Side chains at the interface of a minibinder and a polymer-forming cytoskeletal protein

How does a small protein hold on to a surface that is part strand and part loop? Exposed backbone needs hydrogen-bond partners, nonpolar side chains need shelter from water, and the polar groups among them are costly to bury. Such a site lies on our target, a polymer-forming cytoskeletal protein from Gammaproteobacteria.

Target sequence: MFKGKDDKTQNISNNTPSKLDTLLGQNTKLNGDISFNGVFHLDGTVSGSLVGTQNDDILTISETGVVEGKIVVANIVINGTVKGDITSVGKIEVASKANIEGNVYYNNIEMEAGSKINGQLIYQDKDGANNISSIEEKKSKKD

Starting binder, 64 residues: NNKSEVRFRLGGMDVELRREDDIAYFGVADPKTSIEFKFNLESADERAGLALAMRLLAAIAAAQ

Predicted starting complex, target first:
């Protein structure tokens, strides 16, 4: 009987997706602010800010997901609706059913055909952040 | 005194409920993910948010 040595990584396959990843199901609306670390998958609605504080955090907003407020997360995949500003210092993927109303501050962005952004796309690099912040000077003639 | 904090484990999750003045923090963590909710208790909508978050946690714990 071969036991213990090959306790099978199936104990690791007890890695059914964390229930916390899908805490906010598609019929759920939460008013408040959320801070997370790890992977957060949103199928429902959040009215407030949604913040991930680590460079490897990933926020996924599915087709039914809605955020009404600010998002600050290093890595973001959007296939649902965001009404508010988004800041991503890692990579943001804007999938084909995404509908974004607000400004997107990004370092690395991918957009699929069909996605909608109704606002400004503002590139932020550590070295060039000040250049982006001067966009509002367009109201007067340049120079 | 407007500070209070409770920590406990429930269904393999670490849970923290903390209040400072009119702000409630509700944290839940398992080995893969940690989430903290912040609610302004002066807002009725956000008080409802806290109640919802607690109900959702209870449902997850009961499902095991």
């Amino acid at each position: 009987m071969f036991k213990g040595k090959d306790d099978k990584t199936q104990n690791i396959s007890n890695n059914t997706p964390s229930k916390l990843d899908t805490l906010l199901g598609q019929n759920t609306k939460l008013n408040g602010d959320i801070s997370f670390n790890g992977v957060f998958h949103l199928d429902g609605t959040v009215s407030g800010s949604l913040v991930g504080t680590q460079n490897d955090d990933i926020l996924t907003i599915s087709e039914t997901g809605v955020v009404e407020g600010k998002i600050v997360v290093a890595n973001i995949v959007i296939n649902g609706t965001v009404k508010g500003d988004i800041t991503s210092v890692g990579k943001i993927e804007v999938a084909s059913k995404a509908n974004i109303e607000g400004n997107v501050y990004y370092n690395n962005i991918e957009m699929e055909a069909g996605s909608k952004i109704n606002g400004q796309l503002i590139y932020q690099d550590k070295d060039g952040a000040n250049n982006i912040s001067s966009i509002e000077e367009k109201k007067s003639k340049k120079d | 005194n407007n500070k209070s904090e409770v920590r406990f484990r429930l269904g393999g999750m670490d849970v923290e409920l903390r209040r400072e003045d009119d702000i409630a923090y509700f944290g839940v963590a398992d080995p893969k993910t940690s989430i903290e909710f912040k609610f302004n208790l002066e807002s009725a909508d956000e008080r409802a948010g806290l109640a919802l978050a607690m109900r959702l946690l209870a449902a997850i714990a009961a499902a095991q």

All structures here are computed, and each effect on binding is predicted from them rather than measured. Every variant is built on and compared with the reference, the best design so far, beginning with the starting binder. Mutations are always in the binder, and target residues are identified as such.

What does F37V do in the binder's fourth strand? Result: the model finds the variant far less likely to bind. F37 rests against target L23, L30 and I34, whereas the valine variant cannot be placed reliably. Valine is also nonpolar, but probably too short to reach across this patch.

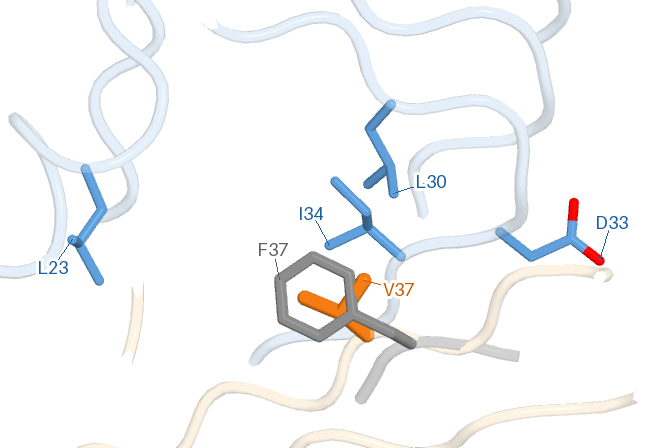
F37V with target L23, L30, D33 and I34, showing the old side chain in gray, the new in orange and the target residues in blue. Dashes in these pictures mark polar contacts in a single prediction; the discussion ignores those that don't recur across predictions.

And K38M, one position along? Result: binding becomes much less likely, by the model. K38 forms a backbone hydrogen bond with the backbone of target D33, and with methionine no dependable complex emerges. That bond alone cannot explain the loss, since methionine has the same backbone.

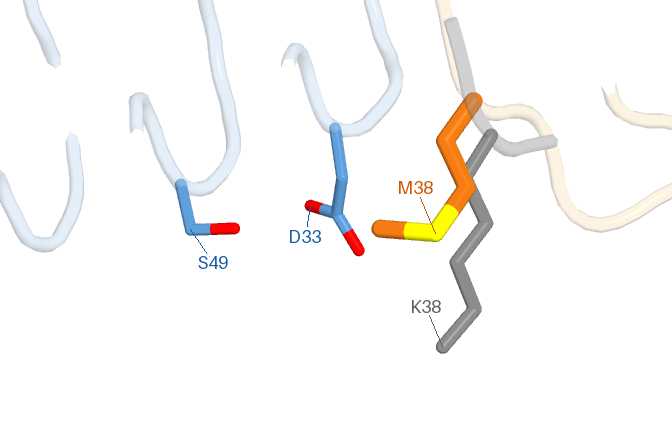
K38M laid onto the reference pose, near target D33 and S49.

What about a polar replacement there, K38N? Result: this variant is also far less likely to bind, by the model. The pairing with target D33 again gives way to an uncertain placement. Both replacements are neutral, which suggests that lysine's positive charge matters, perhaps by attracting that aspartate.

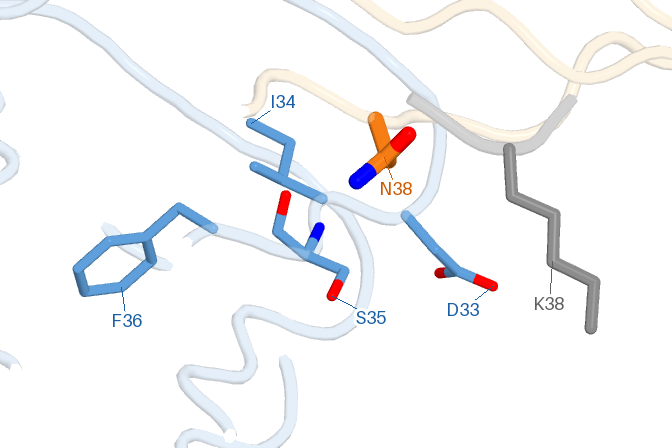
K38N laid onto the reference pose, beside target D33 through F36.

How do D30I, in the third strand, and E46A, in the helix, fare together? Result: the predicted likelihood of binding falls sharply. In the reference, D30 hydrogen-bonds to target S18 and touches target L20, while E46 lies against target N31 and G32. The variant has no clear binding position. Isoleucine's side chain cannot form that hydrogen bond, but either mutation could be responsible.

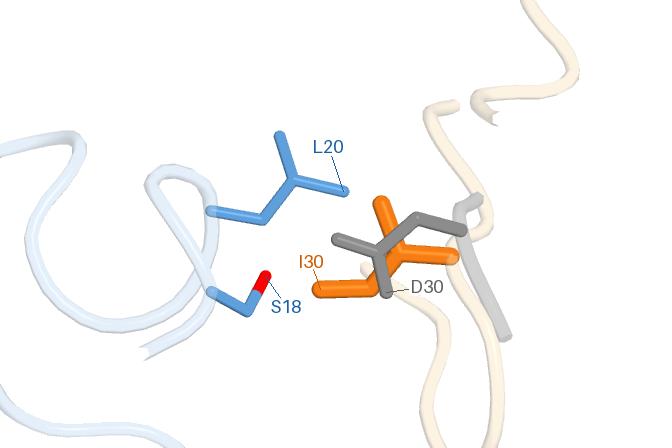
D30I laid onto the reference pose, with target S18 and L20.

What follows from V28K and E36D, in the third and fourth strands? Result: the model makes binding far less likely. V28 contacts target L20, and E36 pairs its backbone with that of target S35; the variant finds no convincing arrangement. A charge beside leucine could be costly, as could the shorter acid, and the pair cannot separate the two.

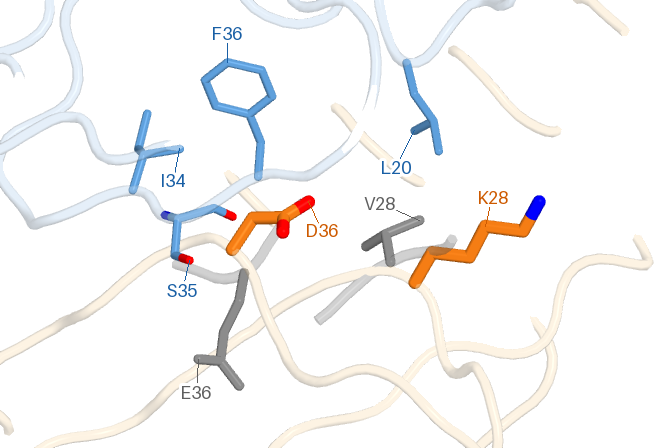
V28K and E36D laid onto the reference pose, with target L20, I34, S35 and F36.

What if S34T in the fourth strand comes with A53K in the helix? Result: by the model, this pair is much less likely to bind. S34 bonds backbone to backbone with target N37, and A53 only grazes target L30. The variant's placement is unreliable. Both side chains grow, so crowding is plausible at either position.

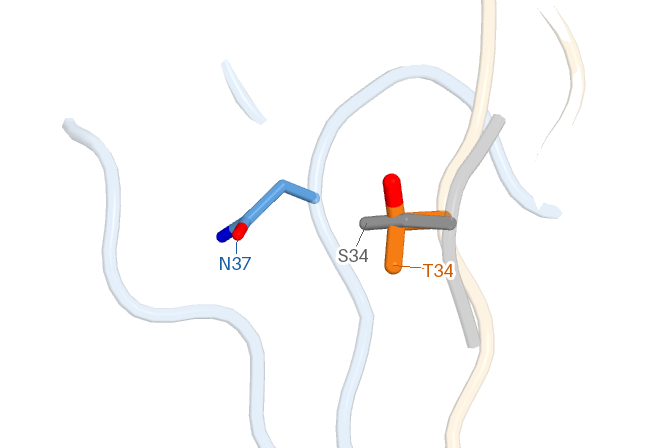
S34T beside target N37.

What does K32Y do in the loop before the fourth strand? Result: the variant is far more likely to bind, by the model, and becomes the reference. Lysine hydrogen-bonds to the backbone of target T16 and touches target S18. Tyrosine instead lies against target P17 and S18, and binder D30 gains packing with that serine. Aromatic rings often sit well on proline, which may outweigh the lost bond.

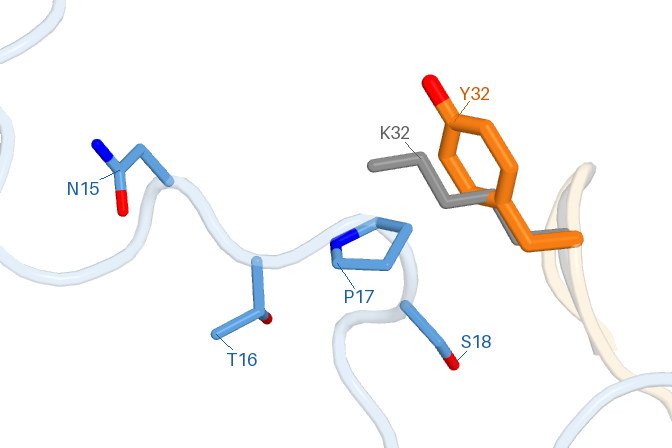
K32Y with target N15, T16, P17 and S18.

With Y32 in place, what of L56F in the helix and Q64A at the chain's end? Result: binding is predicted to be much less likely. L56 touches target L23, and phenylalanine reaches target L20 as well, but alanine gives up Q64's contact with target K19. Binder G11 and D30 also lose hydrogen bonds to that lysine, and D30 its packing with target S18. Either mutation may unsettle the fit along this loop.

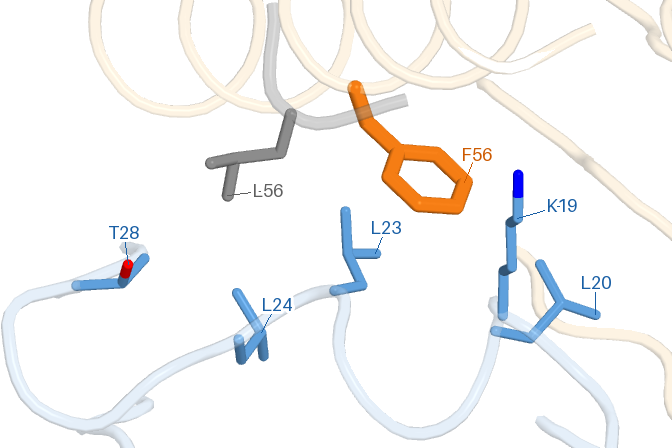
L56F among target K19, L20, L23, L24 and T28.

How does T33N fare in the fourth strand? Result: the model rates it less likely to bind. Both residues hydrogen-bond to the backbone of target V39, but only threonine touches target L20, possibly through its methyl group. Binder I35 gains contact with target I34 and F36, while binder G11 loses its bond to target K19 and D30 its hold on target S18.

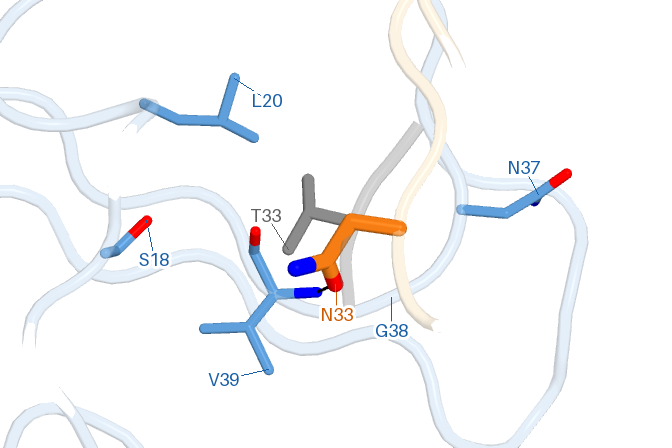
T33N with target S18, L20 and V39.

What happens with L52Q in the helix? Result: the modelled chance of binding drops. Leucine sits against target T28, whereas glutamine merely brushes target T28 and K29. A polar amide seems a poorer partner for the threonine's nonpolar surface.

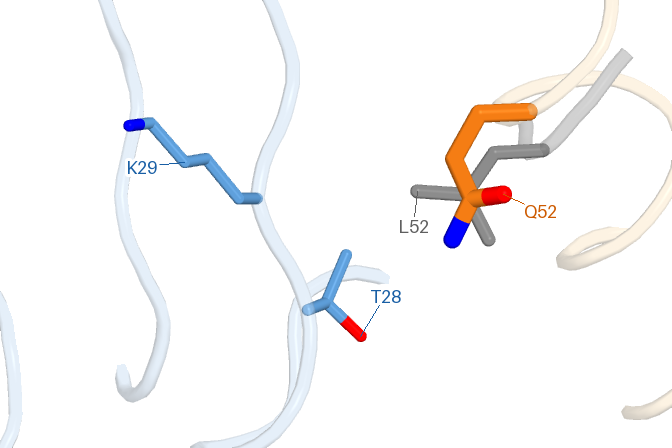
L52Q near target T28 and K29.

What about M13F in the second strand with I60K in the helix? Result: binding is far more likely, by the model, and both mutations join the reference. M13 touches target K19, and phenylalanine adds target L20. Lysine keeps I60's contact with target L23, adds target K19 and hydrogen-bonds to target T22. Binder T33 gains a bond to target S18, although G11 loses its bond to target K19. The broad ring may help, as may lysine's nonpolar stem and polar tip, but neither is tested alone.

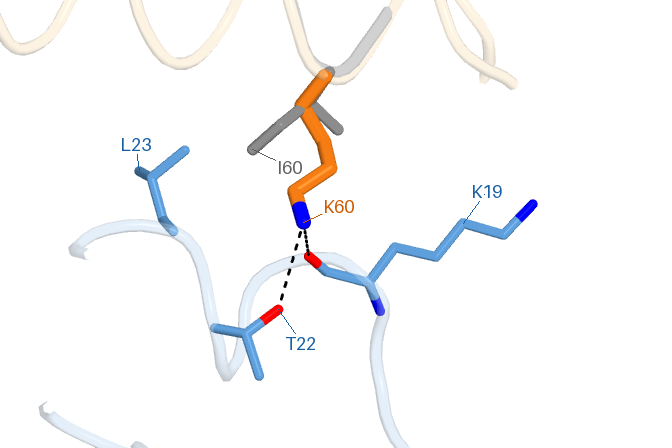
I60K with target K19, T22 and L23, the old binder laid onto the new pose.

What is the effect of A44P in the helix? Result: the model finds binding about as likely as before, and the reference keeps alanine. Neither residue makes lasting contact with the target. Proline often disrupts helices, but may be tolerated this early in one.

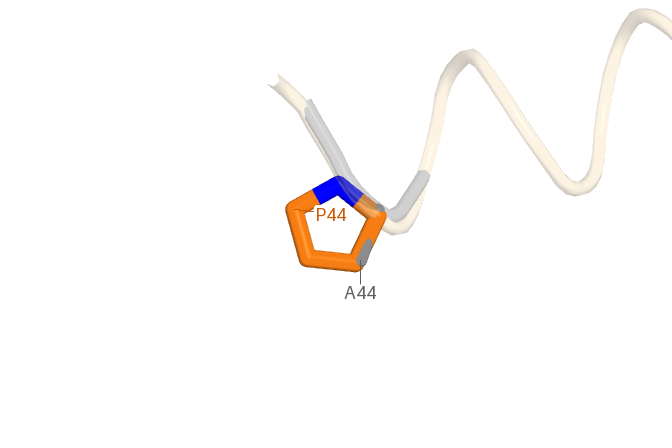
A44P, with no target residue close enough to draw.

What does one extra methylene do in D30E? Result: the variant is less likely to bind, by the model. Glutamate keeps aspartate's hydrogen bond to target S18 and its packing with target S18 and L20, and adds a bond to the backbone of target K19. However, binder Y32 loses contact with target S18, so the longer chain may disturb its neighbour's fit.

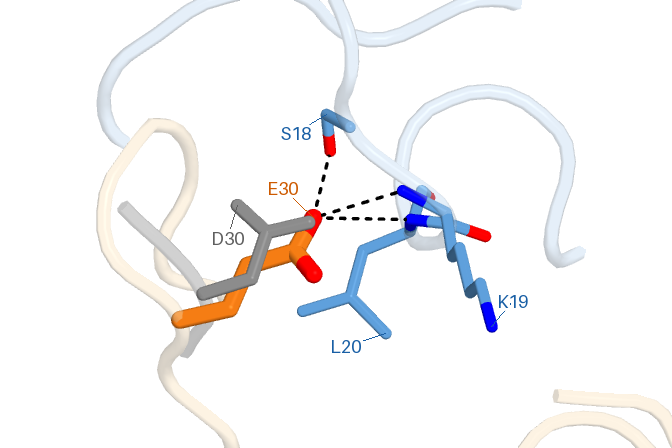
D30E with target S18, K19 and L20.

How do D14W in the second strand and G49L in the helix fare? Result: they leave binding much less likely in the model. D14 only skims target F2 and G4, and G49 target L30 and N31. The variant has no trustworthy placement. Light contact need not mean spare room, and either bulky replacement might clash.

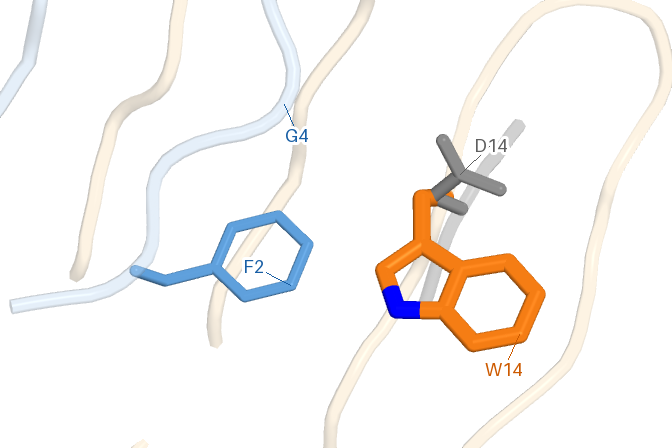
D14W laid onto the reference pose, near target F2 and G4.

What about E36A, in the fourth strand? Result: the model judges it far less likely to bind. Alanine retains glutamate's backbone pairing with target S35, so the contacts do not explain the drop.

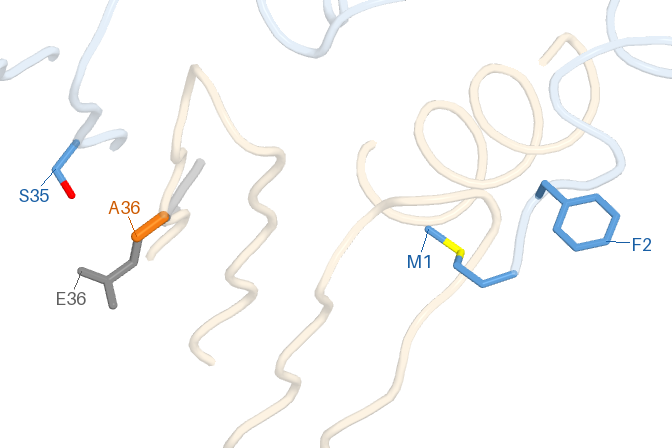
E36A with target M1, F2 and S35.

How does T33N fare now that the reference carries F13 and K60? Result: binding is again less likely, by the model. Threonine hydrogen-bonds to target S18 and touches target L20, and asparagine trades both for a bond to the backbone of target V39. Losing the leucine contact in both backgrounds suggests that it matters.

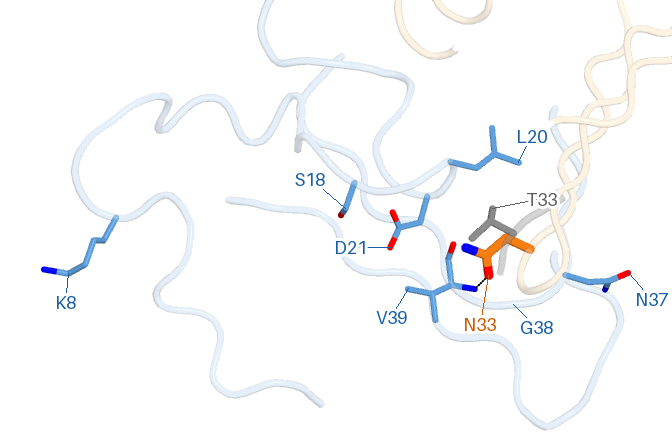
T33N with target S18, L20, D21 and V39.

What does L57V do in the helix? Result: the variant is more likely to bind, by the model, and becomes the reference. Leucine scarcely reaches target L20 and L23, while valine settles against target L23. The smaller side chain perhaps lets the helix sit more snugly.

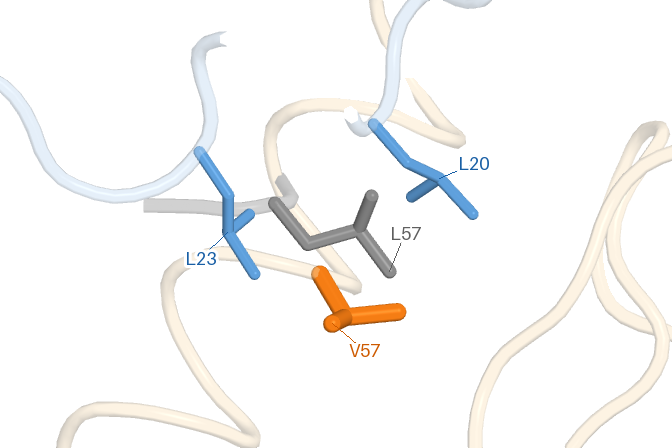
L57V beside target L20 and L23.

The best design overall carries M13F, K32Y, L57V and I60K. Its interface is confidently modelled, and it is predicted to be far more likely to bind than the start.

Final sequence: NNKSEVRFRLGGFDVELRREDDIAYFGVADPYTSIEFKFNLESADERAGLALAMRLVAAKAAAQ

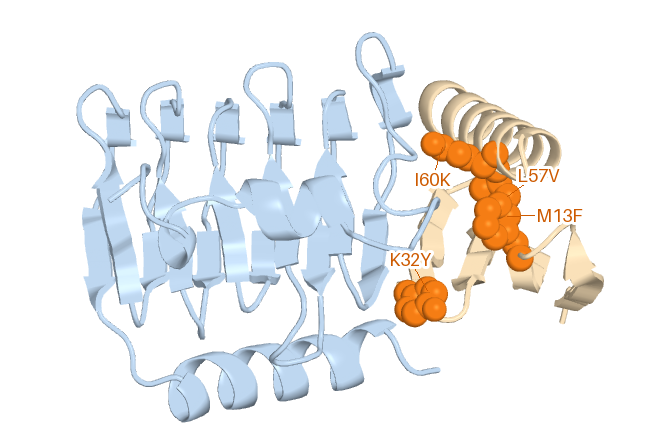
The final complex, with the target pale blue, the binder pale orange and side chains that differ from the start as orange spheres.

So what does this target want? The predictions favor a strand that pairs with its backbone, with binder S34, E36 and K38 opposite target N37, S35 and D33. Side chains count even here, with glutamate preferred at 36 and lysine at 38. Nonpolar residues lie between them: a large ring at 37 covers target L23, L30 and I34, flanked by binder I35 and F39.

Along the target's loop, the favored design surrounds target L20 with binder F13, V28, T33 and I35, and target L23 with binder L56, a compact V57 and K60. Binder D30 and K60 add hydrogen bonds to target S18 and T22. Tyrosine is preferred at 32 and leucine at 52, although neither is a steady contact in the final complex. The predictions discourage shrinking binder 36 or 37, neutralizing 38, lengthening 30, or placing an amide at 33 or 52. Less certainly, since the evidence comes from paired mutations, they also discourage charge at 28 and added bulk at 14, 49, 53 or 56.